# Editing a minibinder against NGG1p interacting factor NIF3

Target sequence: MLLIYFFVPKPWKEAVKEAMFAAGAGRQGEYSMACWETAGRGQFLPGEGAQPAIGRRFSLRRVREFRVEMICEEKHAARAVQALRRTHPYEEPAFGIIRLEDPATQFPLTKSHGADPHSTDAAEQPSMKESPAERSS

Starting binder: GFTFDVTKYEDGSVDVSIKLDKPHVNVLFIEADENEVRLNLSTEKGRELFKAGIASAVRDGDPVTVKEVN

Predicted starting complex, target first:
Amino acid sequence: MLLIYFFVPKPWKEAVKEAMFAAGAGRQGEYSMACWETAGRGQFLPGEGAQPAIGRRFSLRRVREFRVEMICEEKHAARAVQALRRTHPYEEPAFGIIRLEDPATQFPLTKSHGADPHSTDAAEQPSMKESPAERSS
Amino acid sequence: GFTFDVTKYEDGSVDVSIKLDKPHVNVLFIEADENEVRLNLSTEKGRELFKAGIASAVRDGDPVTVKEVN
């Protein structure tokens, strides 16, 4: 499972999000179009060899933009990045990818102690512990 | 070197059309927060970005300035 994050000016934020969702990013179980976004201010100083889309070389630029984050399965990531590049106003959008650990794999449920092999059957337990009908005796 | 028209429909959708008076037109798309994005209106991508940006600004009520540049 991956976390894809990118930075985008407000006018193009929704278009980029939609293109990435259509490519398979932002899926969590039965839900789709899942993301987090935060308004902020980025900055950069274009260097001598830069061909900046914003401002000019050797002048510090500050921009308002959104940081957007989406969970994405690895099998969809290439298409999601292509969608990001295709719809983003910058030729080289700022983005990154973080590999996420699966909490269920890395920190599996442990038996309380007393080593009961059947206690690893997690599918059975939620219905027992939450049913109000159990009390109606 | 260019003009554009904006139509806002009752369902909230926004249509933006662009007409170029010369073959090569670049603009600065400027948000109220001093963000400047250069768009090449001579390319399909540049026109689509311009349309999306104007439509977003109209829907959200955000002030935008457009300046033709070299």
């Amino acid at each position: 499972m991956l976390l894809i994050y990118f930075f985008v000016p407000k006018p193009w934020k929704e278009a980029v999000k939609e293109a990435m969702f259509a490519a398979g990013a932002g899926r969590q179980g039965e839900y789709s179009m899942a993301c987090w976004e935060t308004a902020g201010r980025g900055q950069f100083l274009p260097g001598e060899g830069a061909q900046p889309a914003i401002g000019r070389r050797f002048s510090l630029r500050r921009v308002r933009e959104f940081r957007v984050e989406m969970i994405c399965e690895e099998k969809h990531a290439a298409r999601a990045v292509q969608a990001l590049r295709r719809t983003h106003p910058y030729e080289e959008p700022a983005f990154g990818i973080i590999r996420l650990e699966d909490p269920a794999t890395q920190f599996p449920l442990t038996k309380s102690h007393g080593a009961d092999p059947h206690s690893t059957d997690a599918a059975e337990q939620p219905s027992m512990k939450e049913s109000p009908a159990e009390r109606s005796s | 070197g260019f003009t554009f028209d904006v139509t806002k429909y009752e369902d909230g959708s926004v249509d933006v059309s662009i007409k170029l008076d010369k073959p090569h037109v670049n603009v600065l798309f400027i948000e109220a927060d001093e963000n400047e994005v250069r768009l090449n209106l001579s390319t399909e991508k540049g026109r689509e970005l311009f349309k999306a940006g104007i439509a977003s600004a109209v829907r959200d009520g955000d002030p935008v300035t457009v300046k033709e540049v070299n």

All structures here were computed, and each change in binding reflects how a prediction rated the interface, not a measurement.

## N35Q and L49Y

With N35Q and L49Y in place, predicted binding fell far below that of the starting binder, which remained the working design. Binder N35, on strand 4, had rested against target V63 and R64 and hydrogen-bonded to the R64 backbone. Helical L49 had nestled against target W12 and P89, its backbone hydrogen-bonded to W12. The mutant could not be placed reliably. Tyrosine may have been too bulky there, though the longer glutamine could also have contributed.

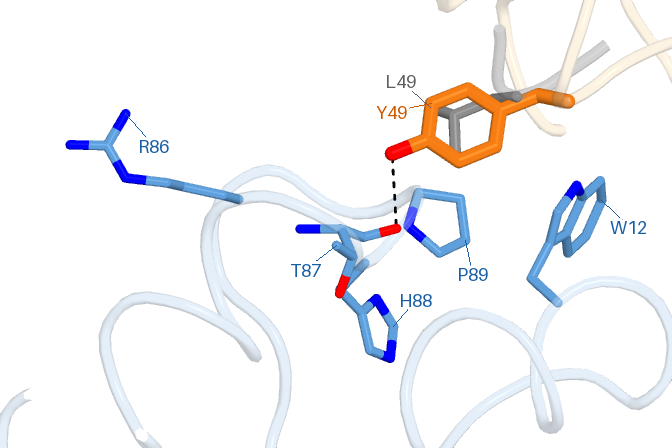
L49Y near target W12, H88 and P89, with the old side chain gray, the new one orange and target residues blue. These views use one predicted model apiece and draw its polar contacts as dashes; the text goes by what most predictions agree on, which may be fewer bonds.

## E31N and L39E

The predicted outcome of E31N and L39E was a much less stable complex, with no dependable binding mode, and both were dropped. Binder E31, on strand 3, had leaned on target P11, while L39, on strand 4, only grazed target W12. A charge replacing leucine beside an aromatic ring could be costly, as could losing the acid at 31.

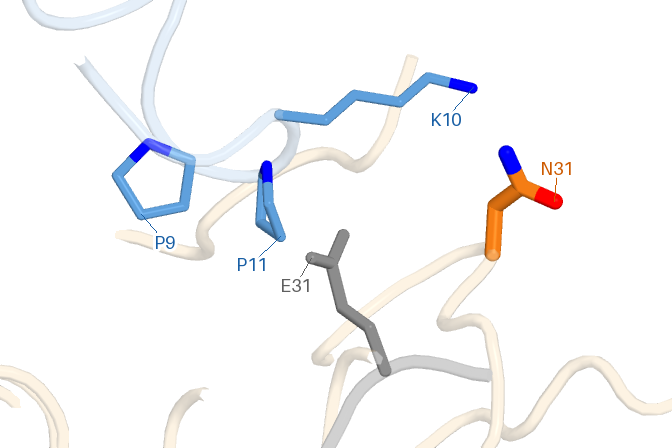
E31N laid onto the earlier design's pose, with target P9, K10 and P11.

## E31W and S56L

Introducing E31W and S56L sharply lowered predicted binding, so neither was kept. Binder E31 and the helical S56 had both touched target P11. Hydrophobic groups often suit a proline ring, but enlarging both neighbors at once may have crowded it, and no convincing pose emerged.

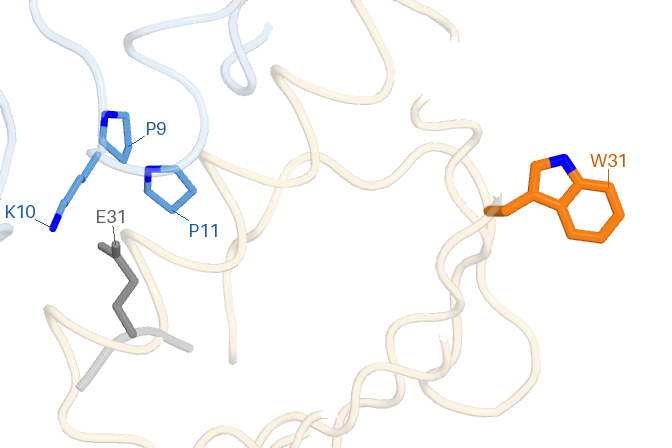
E31W laid onto the earlier design's pose, beside target P9, K10 and P11.

## K45I and L49D

With K45I and L49D, modelled binding dropped steeply, and the mutant, lacking a reliable pose, was discarded. From the binder's helix, K45 had hydrogen-bonded to the backbone of target R85 and H88, where a target helix ends and exposed carbonyls suit a positive amine. Isoleucine cannot offer that, and aspartate at 49 put a charge where leucine had covered target W12 and P89. Either change could explain the result.

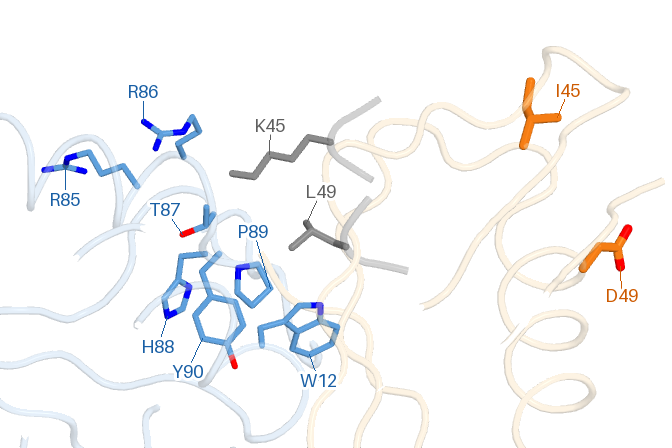
L49D and K45I laid onto the earlier design's pose, with target W12, R85, H88 and P89.

## N35R and S56N

N35R and S56N were predicted to destabilize the complex severely and were rejected. The pose became too uncertain to say what replaced the contacts of binder N35 with target V63 and R64, or of binder S56 with target P11. Arginine might have been repelled by R64, although the edits were not tested separately.

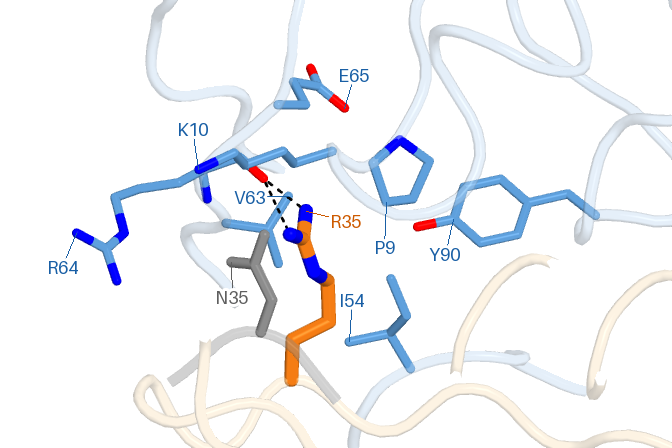
N35R with nearby target residues, including K10, V63 and R64.

## D33E and K45Y

Introducing D33E and K45Y greatly reduced predicted binding and left no trustworthy pose, so the working design stood. Binder D33, in a loop, had no consistent target contact at this stage. Losing the hydrogen bonds from binder K45 to the backbone of target R85 and H88 was the more obvious suspect, since tyrosine lacks lysine's charge and flexibility.

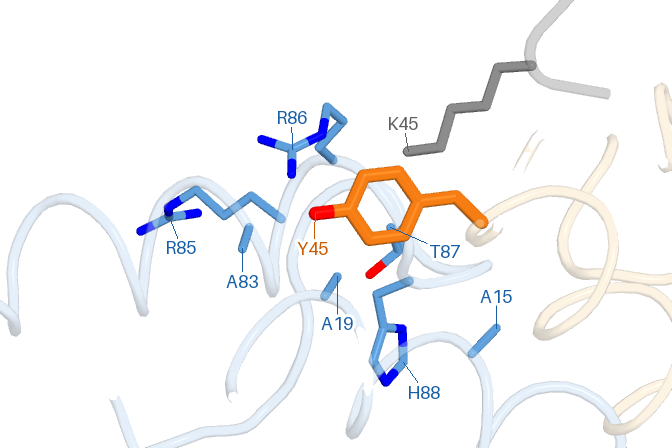
K45Y laid onto the earlier design's pose, near target R85, R86 and H88.

## F29Y and E36I

With F29Y and E36I, predicted binding fell, and the pair was set aside. Binder F29, on strand 3, had covered target P11 and W12, whereas tyrosine kept only W12. On strand 4, E36 had brushed target A53 and I54, and isoleucine settled against I54. That firmer hydrophobic contact may not have made up for the loss at P11.

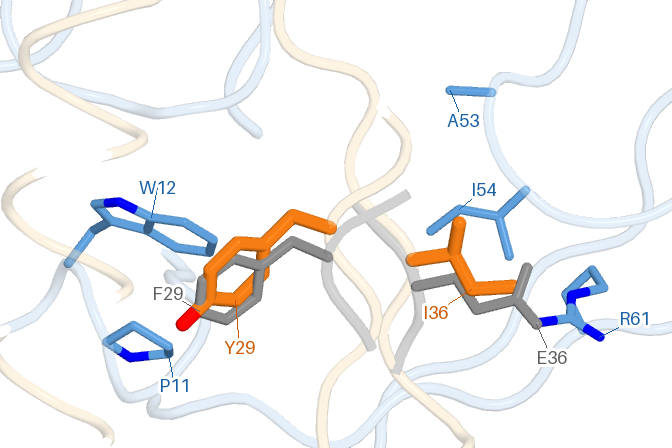
F29Y and E36I with target P11, W12, A53 and I54.

## N26T and E36S

The outcome of N26T and E36S was a more stable predicted complex, and this mutant became the working design. Binder position 26, on strand 3, had no persistent target contact before or after, and serine at 36 gave up the glancing contact with target A53 and I54. The contacts at these positions did not explain the gain. Threonine generally suits a strand better than asparagine, but neither edit could be credited alone.

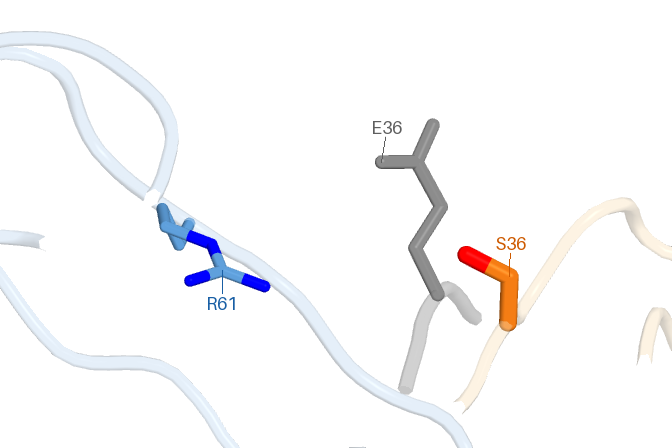
E36S with target R61.

## D33E and D60V

Introducing D33E and D60V cut predicted binding sharply, and neither was carried forward. In the new working design, binder D33 lay against target R64 and formed a salt bridge with it. Glutamate lost both interactions despite having the same charge, suggesting that length mattered. Helical position 60 skimmed target K10 before and after, but valine removed an acid from beside that lysine.

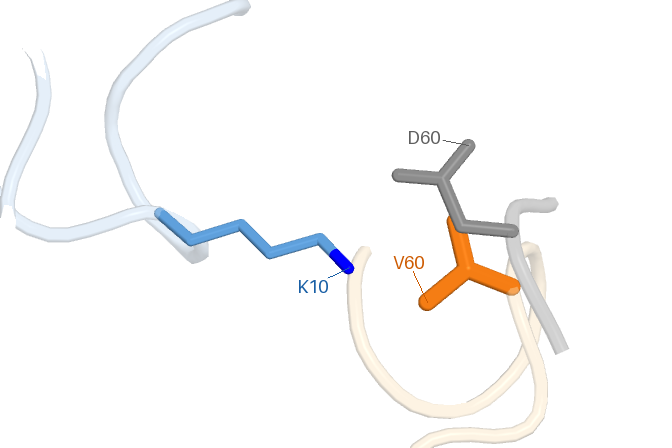
D60V beside target K10.

## D11N and D62E

With D11N and D62E, both in binder loops, modelled binding declined, and the working design was retained. Position 11 stayed clear of the target. D62 had formed a salt bridge with target K10, but glutamate paired with target R64 instead. The binder shifted: its F29 left target P11, its L28 and I30 met target A53 and I54, and its E34 backbone hydrogen-bonded to target R61. These new contacts apparently did not repay those lost.

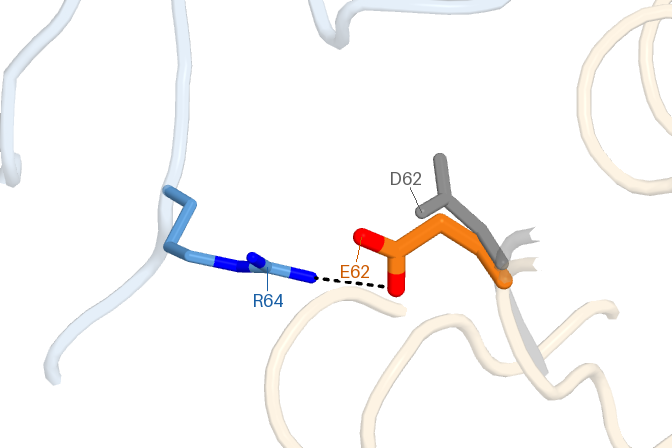
D62E with target R64, the old binder laid onto the new pose.

## N35S and S56L

N35S and S56L were predicted to leave the complex far less stable, with no well-defined pose, and were dropped. Binder N35 by now only brushed target V63 and R64, while S56 still sat against target P11. This second poor result with S56L suggested that leucine fitted badly there, though it was never tried alone.

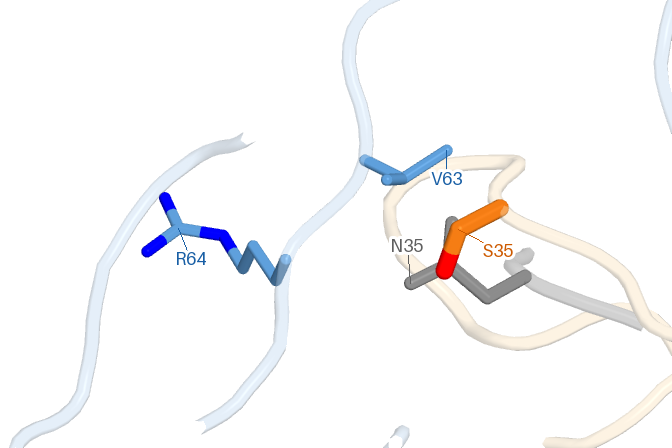
N35S near target V63 and R64.

## F29M and S56Y

Introducing F29M and S56Y lowered predicted binding, so both were left behind. Methionine kept neither of the phenylalanine's contacts with target P11 and W12. Tyrosine at 56 did find room, retaining P11 and adding target K10, but the interface rearranged. Binder E31 left P11, while binder I30, N35 and V37 reached target W12, P9 and P89, respectively. Losing the flat ring at 29 may have allowed the slip.

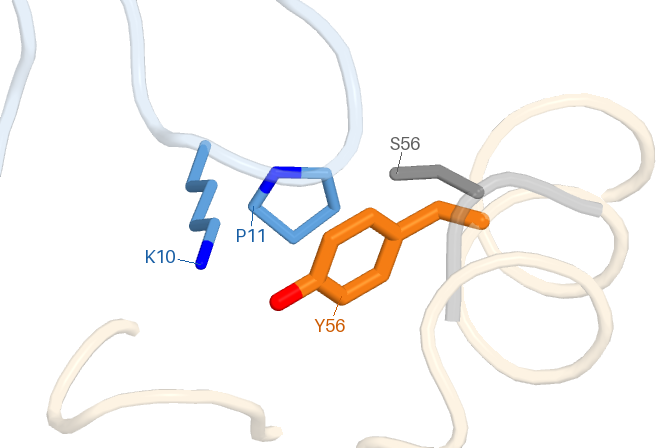
S56Y with target K10 and P11.

## E31D and G53E

With E31D and G53E, predicted binding fell a long way, and the mutant, which had no credible pose, was rejected. Binder E31 had touched target P11, and G53, on the helix, lay just within reach of target P11 and W12. Glutamate there probably pushed bulk and charge into a tight, nonpolar space, although the shorter acid at 31 could not be excluded.

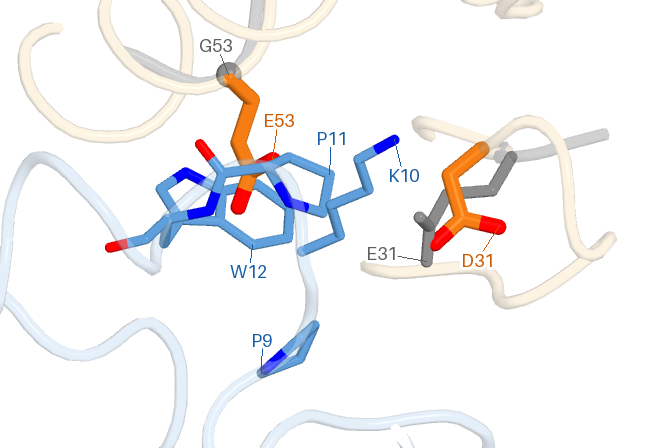
E31D and G53E laid onto the earlier design's pose, with target K10, P11 and W12.

## E10D and F29N

The predicted outcome of E10D and F29N was a severely weakened complex, and neither edit survived. Binder loop position 10 made no lasting contact in either form. Asparagine at 29 abandoned target P11 and W12 for target I54, and binder E31 also left P11. Binder V27, L28 and I30 met target A53, W12 and P11, respectively, as though the strand had slid without its aromatic anchor.

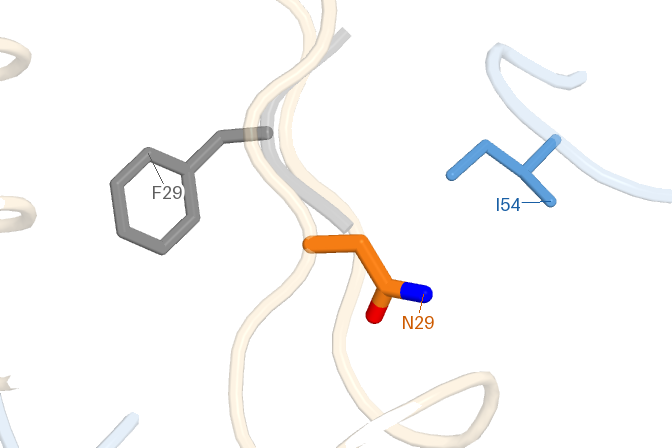
F29N with target I54, the old binder laid onto the new pose.

## N35Y and R59N

Introducing N35Y and R59N lowered predicted binding greatly, and the working design was unchanged. Helical binder position 59 had no regular target partner either way. Tyrosine at 35 traded a light touch on target V63 and R64 for target P9, P11 and W12, and binder V37 gained target P89. However, binder F29 and E31 lost P11, and binder D62 lost its salt bridge to target K10. The new ring seemed to compete with existing contacts.

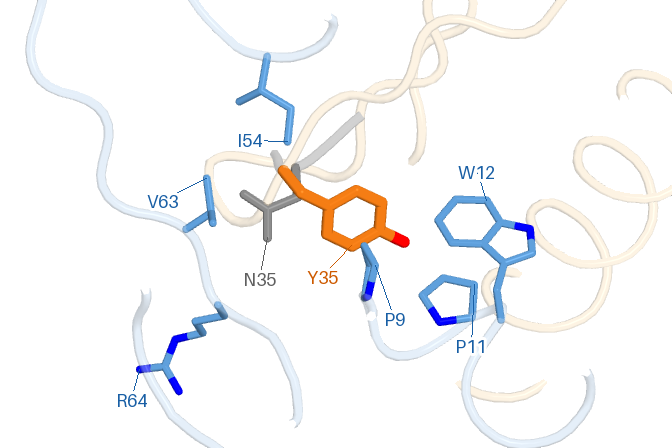
N35Y with target P9, P11, W12, V63 and R64.

## E31D and V37F

With E31D and V37F in place, predicted binding rose, and both joined the working design. Aspartate at binder position 31 preserved the contact with target P11. On strand 4, valine had reached only target W12, whereas phenylalanine also met target P9 and Y90. Filling this proline-rich, aromatic patch was the likeliest source of the gain, though V37F was not isolated. The result also pointed to G53E as the more likely problem in the earlier E31D mutant.

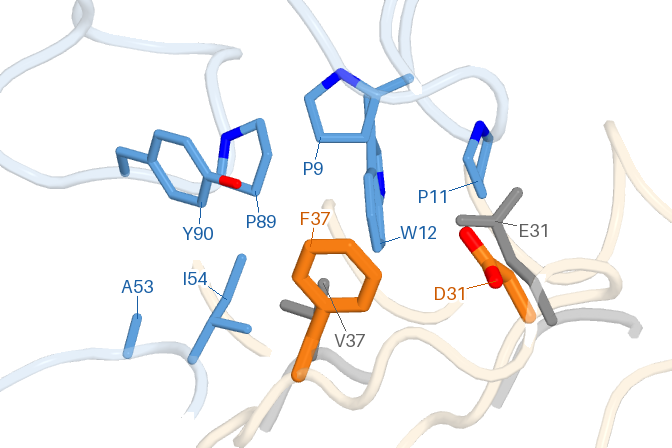
V37F and E31D with target P9, P11, W12 and Y90.

## L28E and N35D

L28E and N35D left the predicted stability of the complex about the same and were not adopted. Binder position 28, on strand 3, remained out of steady contact. Aspartate at 35 firmed up the contact with target V63 and hydrogen-bonded to the backbone of target R64, while binder L39 settled against target W12. These additions brought no clear net benefit.

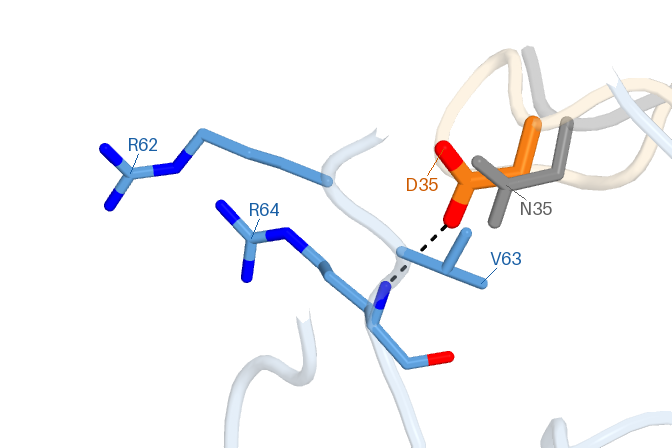
N35D with target R62, V63 and R64.

## What the predictions favor

The best design carried N26T, E31D, E36S and V37F. It had a well-defined modelled interface and far better predicted binding than the starting binder.

Final binder: GFTFDVTKYEDGSVDVSIKLDKPHVTVLFIDADENSFRLNLSTEKGRELFKAGIASAVRDGDPVTVKEVN

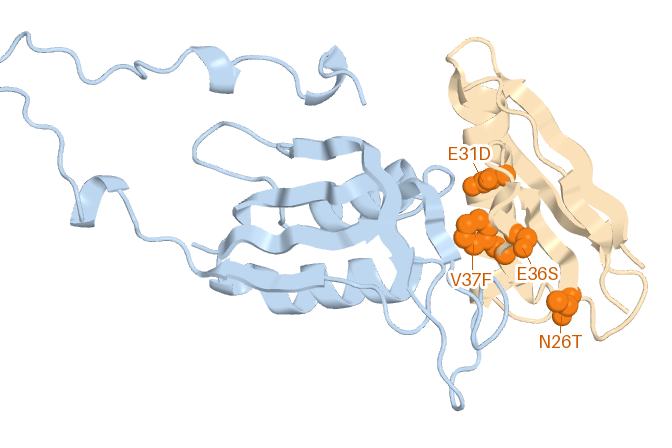
The whole final complex, with the target pale blue, the binder pale orange and side chains that differ from the start as orange spheres.

The predictions favored nonpolar cover for the target's P9, P11, W12, P89 and Y90. Binder F29 spanned P11 and W12, F37 reached P9, W12 and Y90, and L49 covered W12 and P89. Small residues suited the binder positions around P11: aspartate at 31, glycine at 53 and serine at 56.

Around that core, the models favored complementary charges. Binder K45 hydrogen-bonded to the backbone of target R85 and H88, binder D33 paired with target R64, and binder D60 and D62 both formed salt bridges with target K10 in the final complex. Asparagine or aspartate appeared acceptable at binder position 35.

The changes to avoid were replacing F29, K45 or L49, enlarging 35, 53 or 56, and lengthening the aspartates at 33 and 62. Every mutant carried paired edits, so these preferences remained inferences. New contacts that displaced existing ones came with weaker predicted binding, while the added ring at 37 extended an interface that stayed in place.